Biochemist: The target is a DUF5655 domain-containing protein from Bacteroidota, possibly just one domain of it: MRTYHPRLSEAKTWDYIEKRYIANWQDVHERLVELIRHIKSSDYKDRLYGSTSMDKLVISIYNPIDYDKEVLHITFDTWTRKWNFKYFAMPFQKPQFVRTYDEEQGIEKFDNFIKMLKWQKITSL

The starting binder is a nanobody, numbered sequentially along its chain: QVQLQESGGGLVQAGGSLRLSCAASRSISIFLFMNWYRQPPGMQRELVATIRFNDGAFYADSVKGRFTISRDRARNTVYLQMNSLKPEDTGVYYCNAEEGFTENDEVEEYWGQGTQVTVSS

Predicted complex (target, then binder):
Amino acid sequence: MRTYHPRLSEAKTWDYIEKRYIANWQDVHERLVELIRHIKSSDYKDRLYGSTSMDKLVISIYNPIDYDKEVLHITFDTWTRKWNFKYFAMPFQKPQFVRTYDEEQGIEKFDNFIKMLKWQKITSL
Amino acid sequence: QVQLQESGGGLVQAGGSLRLSCAASRSISIFLFMNWYRQPPGMQRELVATIRFNDGAFYADSVKGRFTISRDRARNTVYLQMNSLKPEDTGVYYCNAEEGFTENDEVEEYWGQGTQVTVSS
């Protein structure tokens, strides 16, 4: 039996996402809060759309977030201290890319990943 | 190994149209992006248009509204339809295909040899 998933998901503001992690899971999600603050302080805030699913940060260039289109899932594992980036070109199939990064690499690798996916467009360099 | 071959270049008067083709030696379904670049005389190569795996398209501001990128998966071919051509569109046009990128953020890509487009006034 197949589980039904919503095709469209409401994007949340970056302020809402930050506050949710701080209020409920600050000690567990400190690195995700740092990433969200990075997004808020850059041109990303106007081009990327986000939501959350448990401890998973969901990022897309589509508003609303469209699970029939491409999405990026980001988690940070506080036990292993590693980032996990999963890019889904067709989200109901296996990820196109799965990458694991060390704790200190998160912001740099996020910026590179967005650039390589061409999500920042030419205007953001 | 993938080979890309451009065709359709030539001499055209301002206001005219050309259609460039880029034929791939293997299935183009393996590429995240297929791109057209151009190199004007004495200038650096610049991106003109991109088509994503899901047919989403992006265009440089200088060509938006005049150029259209498209593809035919059955023929393993990407096209650039160029309308309302201007002398500043003159240059060598290159087809580029990106399969993805490595864990070291290195683009895995292929280039064609280029086709000359000359727009006379």

What does the site look like?

Structural biologist: The target offers a hydrophobic patch of helical F113, M116 and L117 beside strand residue F97. Around it lie K109, N112, Y87, Q96 and R99, and loops carrying Y62, E70 and K118. The binder meets this surface with all three CDR loops. Every structure and outcome here is computed, with no laboratory measurement behind it.

Biochemist: Does predicted binding rise with R52A?

Structural biologist: No, it falls sharply. In CDR2, R52 forms a salt bridge with target E70 and a hydrogen bond to the backbone of target L117. Alanine keeps no steady contact, presumably lacking both the reach and the hydrogen-bond donors.

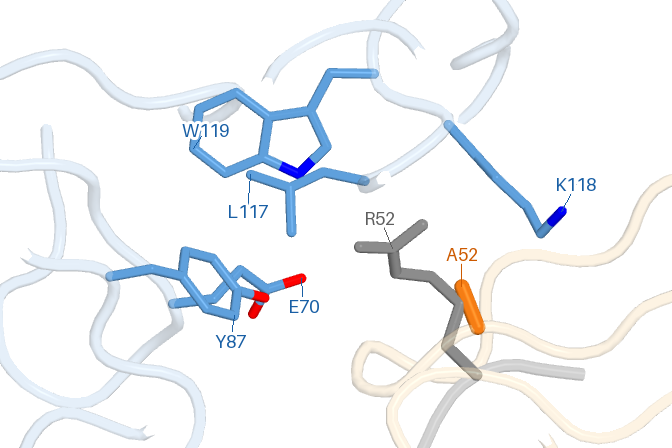
R52A near target E70, L117 and K118, with the old side chain gray, the new one orange and target residues blue. Here and below, any dashes link polar atoms that lie close in one sampled model; only those that persist from model to model count as bonds in the text.

Biochemist: Does D105W reduce the computed affinity?

Structural biologist: No, it seems steady. In CDR3, D105 makes a salt bridge with target K109 and a hydrogen bond with N112. Tryptophan instead packs against target Y101, K109, N112, F113 and M116, while binder V107 loses its contact with M116. Gains and losses may cancel, and we keep the starting design.

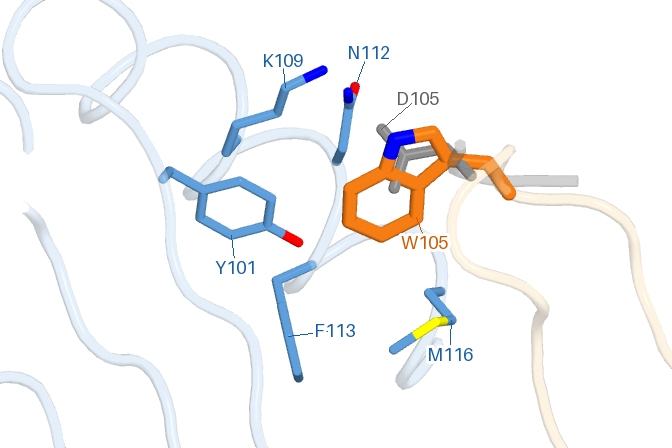
D105W beside target Y101, K109, N112, F113 and M116.

Biochemist: Characterise the modelled outcome of D105F.

Structural biologist: Improved predicted binding. Phenylalanine gives up the same polar bonds to lie against target K109, N112, F113 and M116. Binder F101 also reaches target L117, and binder T102 gains a backbone hydrogen bond to target R99. The smaller ring may cover the patch while letting the loop settle better than tryptophan does. This becomes the best design so far.

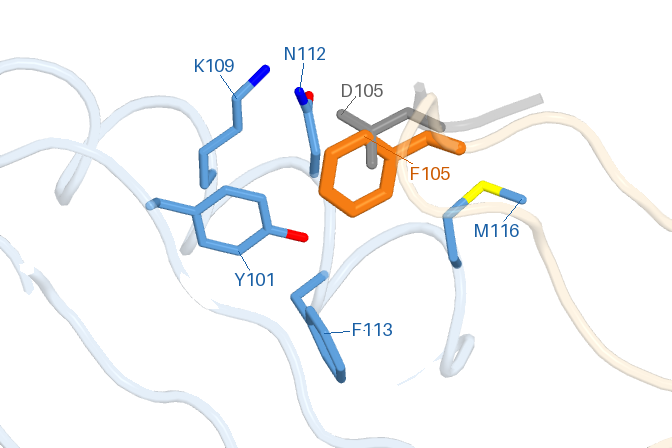
D105F beside target K109, N112, F113 and M116.

Biochemist: What would you expect F33H+F53L+F101L to do to binding?

Structural biologist: Probably weaken it greatly, and no reliable complex is predicted. Before the changes, F33 in CDR1 rests on target L117 and K118, F53 in CDR2 on E70 and A89, and F101 in CDR3 on F97, F113, M116 and L117. This mutant cannot tell us which replacement matters.

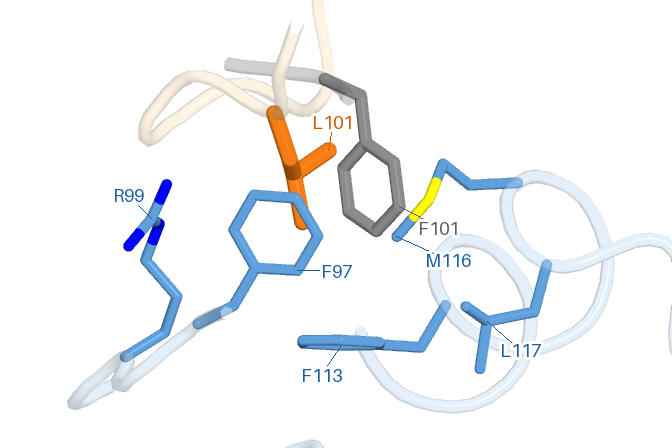
F101L with target F97, F113, M116 and L117.

Biochemist: Is G56R predicted to bind more tightly or more loosely than the best design so far?

Structural biologist: More loosely in the model. G56 in CDR2 has no lasting contact, whereas arginine leans on target Y62. That added contact doesn't explain the decline; perhaps the loop needs glycine's backbone freedom.

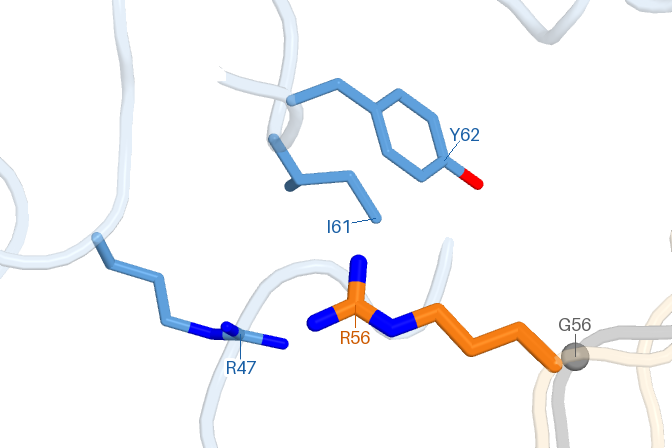
G56R near target R47, I61 and Y62.

Biochemist: Does modelled binding rise with E98I+G100A+F101I?

Structural biologist: No, it falls steeply, leaving no dependable pose. In CDR3, isoleucine cannot keep E98's salt bridge with target K118, alanine adds a methyl where G100 grazes target F97, and F101 loses its ring. Any of these could contribute.

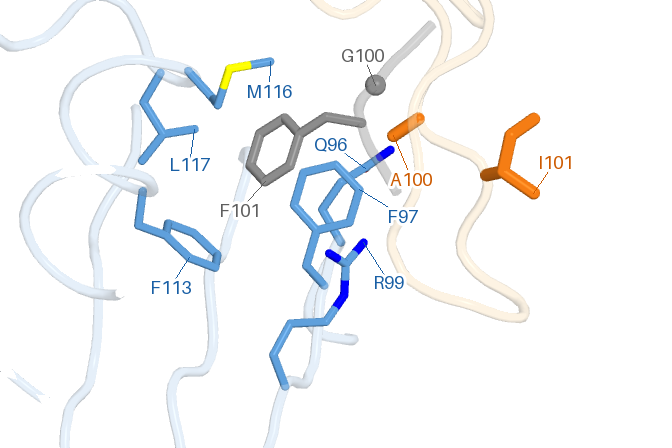
F101I+G100A laid onto the earlier design's pose, near target F97, F113 and M116.

Biochemist: Does F101L alone reduce the predicted affinity?

Structural biologist: Yes, it seems to drop heavily, and the model cannot place the binder with confidence. F101 spans the target's hydrophobic patch while its backbone bonds to target R99. Leucine is hydrophobic too, so the broad, flat ring probably matters. This change could by itself account for the result of F33H+F53L+F101L.

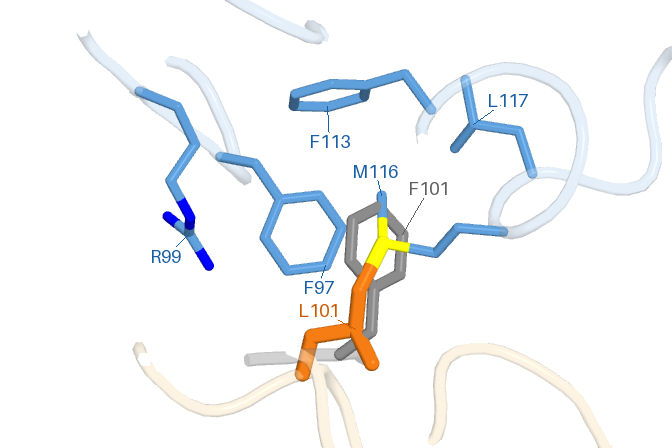
F101L among target F97, R99, F113, M116 and L117.

Biochemist: Characterise the computed outcome of L32G+N54G+F105D.

Structural biologist: Severely impaired predicted binding, in a different pose. L32 in CDR1 packs against target Y87, Q96 and F97, and glycine loses that hold. N54 in CDR2 hydrogen-bonds to target Y62 and E70, while its replacement only brushes A89 and M90. The restored D105 finds no steady partner. Each loop loses support, so the blame can't be assigned.

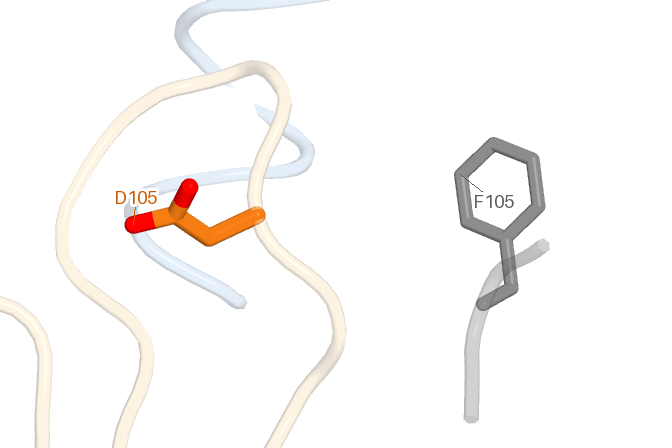
F105D, with the old binder laid onto the new pose and no target residue close enough to draw.

Biochemist: What should F105M do to binding, if anything?

Structural biologist: Probably weaken it a great deal. Methionine still touches target N112, F113 and M116 but misses K109, and binder T102 loses its backbone bond to target R99. A flexible chain may brace the loop less well than phenylalanine, though these modest contact changes don't fully explain so large a drop.

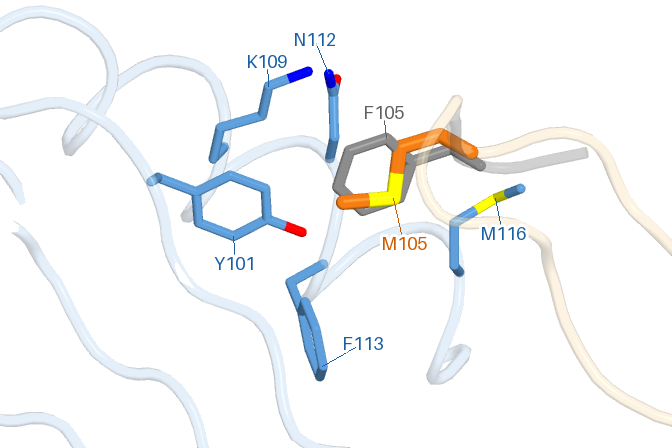
F105M beside target K109, N112, F113 and M116.

Biochemist: Does E99Q bind more tightly or more loosely in the model?

Structural biologist: Neither; it is predicted to bind about as well. This CDR3 position only skims target Q96, whether glutamate or glutamine, so its charge seems to matter little. We keep E99.

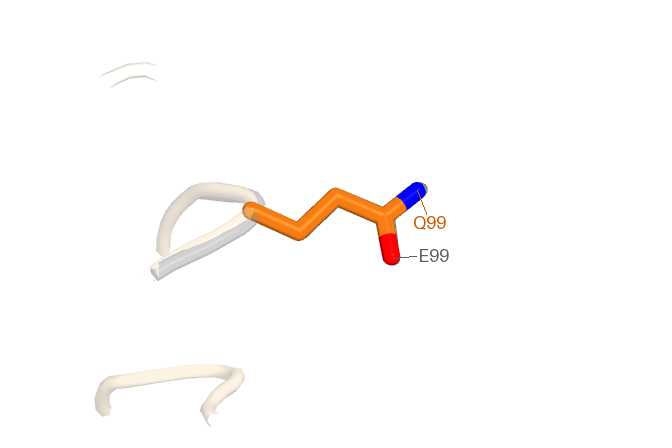
E99Q, with no target residue close enough to draw.

Biochemist: Does computed binding rise with F53D+N54Y+T102Y?

Structural biologist: No, it falls a long way, and the pose shifts. D53 keeps no stable contact, and Y54 exchanges hydrogen bonds to target Y62 and E70 for packing on A89 and M90. Y102 lies against target Q96, F97 and M116. Binder L32 moves toward the target helix and E103 pairs with target R99, but F101 loses target F97 and its backbone bond to R99. The new contacts apparently don't make up for the old.

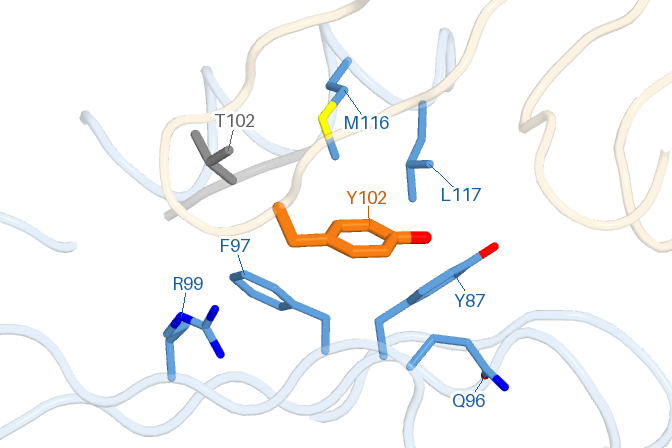
T102Y near target Q96, F97 and M116.

Biochemist: Does F53L+D55G+F101L reduce the modelled affinity?

Structural biologist: Yes, it seems to decrease drastically, with no credible pose. D55 in CDR2 has no steady contact to lose, and F53L removes the ring lying on target E70 and A89. Since F101L does as badly alone, we learn little about either.

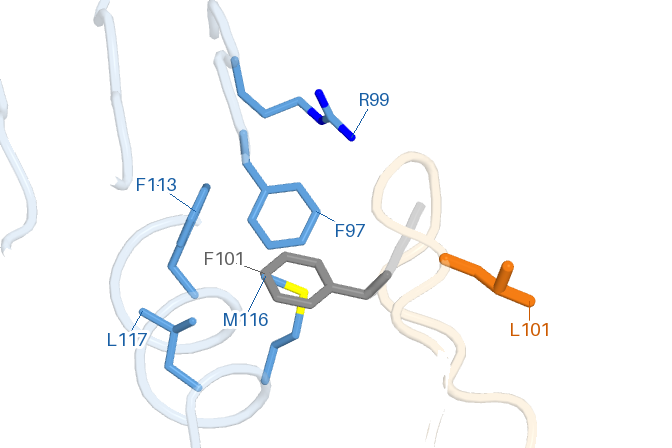
F101L against target F97, F113, M116 and L117.

Biochemist: Characterise the predicted outcome of F33N+F101I+F105M.

Structural biologist: Badly impaired binding is predicted, without a trustworthy complex. The rings that cover the target from F97 across the helix to K118 are gone. F105M is already costly alone, so the other changes can't be judged separately.

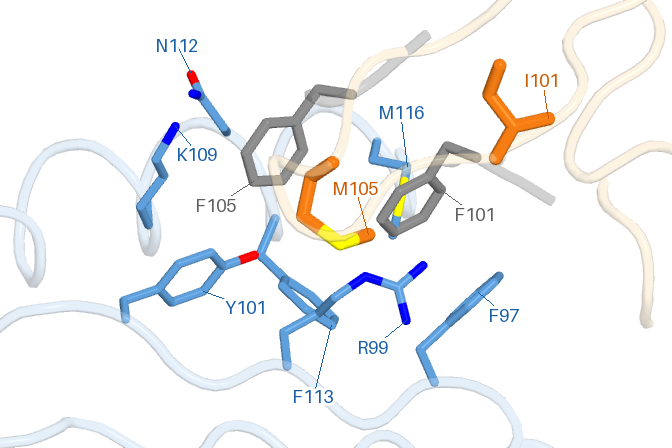
F105M+F101I near target F97, K109, N112, F113 and M116.

Biochemist: What do you expect from F33H+F53Q+N54S?

Structural biologist: Probably stronger binding. H33 keeps phenylalanine's packing on target L117 and K118 and adds a hydrogen bond to the L117 backbone. Q53 swaps packing on target E70 and A89 for hydrogen bonds to Y87 and Q96. S54 retains the bonds to target Y62 and E70 and also touches K69.

Nearby, binder L32 reaches target L117. R52 gives up its E70 salt bridge but gains contact with target I61 and the K118 backbone. Polar side chains seem to suit this rim of the site, although no single change can take the credit. Carrying F105 as well, this is now the best design so far.

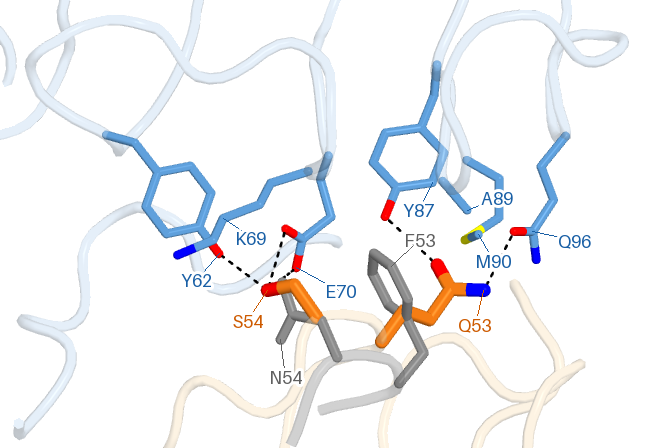
F53Q+N54S near target Y62, K69, E70, Y87 and Q96.

Biochemist: Is R52Q+F58Y+F105I predicted to bind more tightly or more loosely than that?

Structural biologist: Far more loosely, and the modelled placement is unreliable. In the best design so far, R52 hydrogen-bonds to target T123 and the backbone of L117, K118 and K121, a network glutamine is unlikely to span. F58 in CDR2, which rests on target K118 and K121, gains a hydroxyl, and F105 loses its ring. Their effects can't be separated.

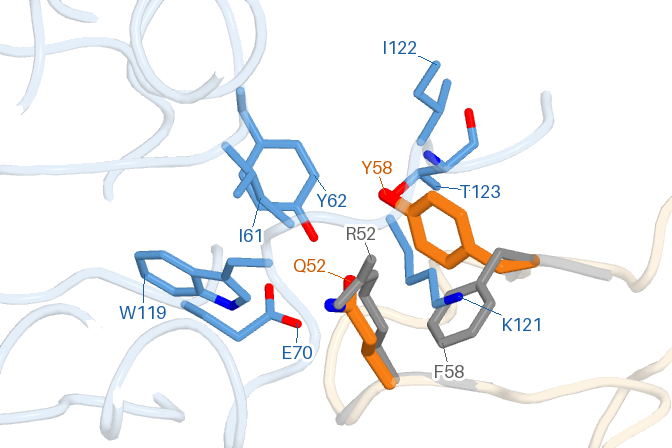
R52Q+F58Y laid onto the earlier design's pose, near target I61, K121 and T123.

Biochemist: Does predicted binding rise with E103D?

Structural biologist: No, it stays flat. In CDR3, E103 packs against target R99, and the shorter aspartate forms a salt bridge with it. An ion pair at the edge may gain little over contact with water. E103 stays.

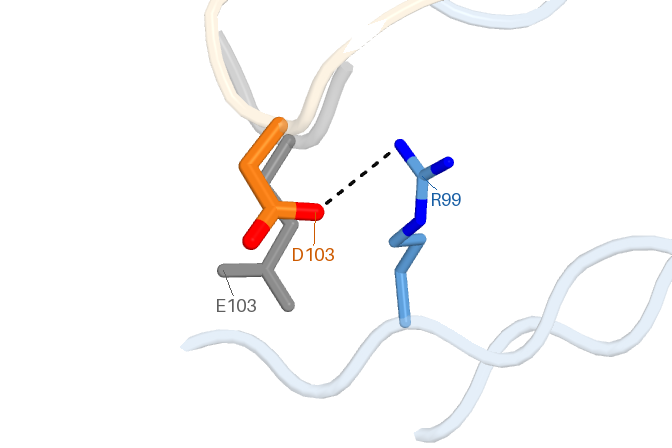
E103D beside target R99.

Biochemist: Does R52G+F58L+F105M reduce the computed affinity?

Structural biologist: Yes, it seems to plunge, and no convincing pose emerges. Glycine removes R52's side-chain bonds, and leucine offers the target lysines less flat surface than F58 does. With the previously costly F105M also present, the role of position 58 remains open.

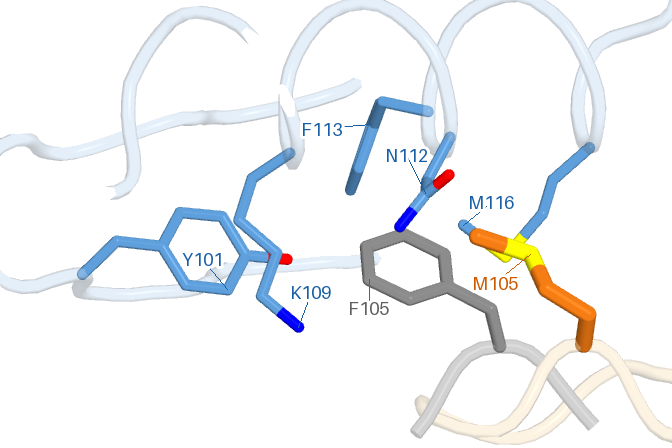
F105M near target Y101, K109, N112, F113 and M116.

Biochemist: Characterise the modelled outcome of R52D.

Structural biologist: Greatly impaired predicted binding, with no secure placement. Aspartate is short, cannot donate hydrogen bonds to the target's backbone carbonyls, and brings negative charge near target E70. Together with R52A, this suggests that arginine's reach and donors are what the position needs.

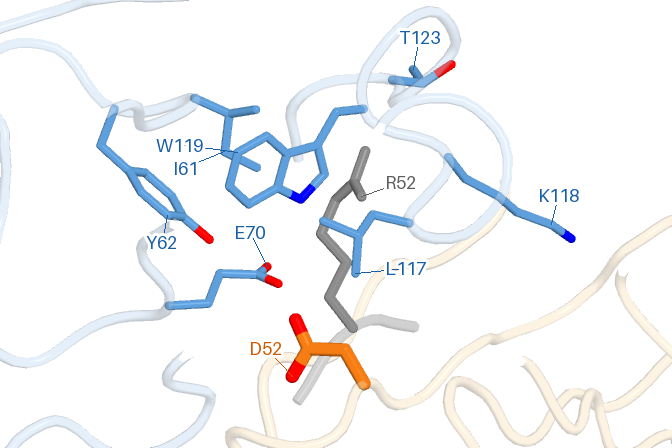
R52D near target I61, E70, L117, K118 and T123.

Biochemist: Which design is best overall?

Structural biologist: The one carrying F33H+F53Q+N54S+D105F. Its interface is confidently modelled, and it is predicted to bind far better than the start: QVQLQESGGGLVQAGGSLRLSCAASRSISIFLHMNWYRQPPGMQRELVATIRQSDGAFYADSVKGRFTISRDRARNTVYLQMNSLKPEDTGVYYCNAEEGFTENFEVEEYWGQGTQVTVSS

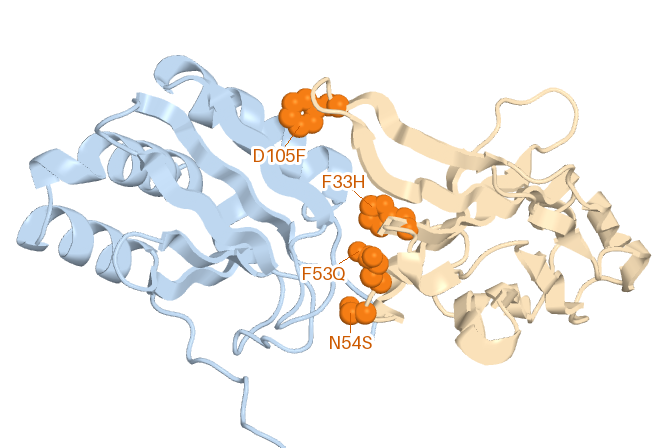
The final complex, with the target pale blue, the binder pale orange and side chains that differ from the start as orange spheres.

Biochemist: So what does this target want from a binder?

Structural biologist: The predictions favor phenylalanines at binder positions 101 and 105, covering target F97, F113 and M116, and arginine at 52, bonding to the backbone around target L117 to K121. At the rim they favor H33, Q53 and S54 as a set of hydrogen-bonding side chains. Binder L32 and F58 supply packing and E98 pairs with target K118, though none is changed in isolation. Positions 99 and 103 tolerate the conservative swaps tried.

They argue against alanine or aspartate at 52, leucine at 101, methionine at 105 and arginine at 56. Extra contacts alone are a poor guide: tryptophan at 105 and a new salt bridge at 103 bring no predicted gain.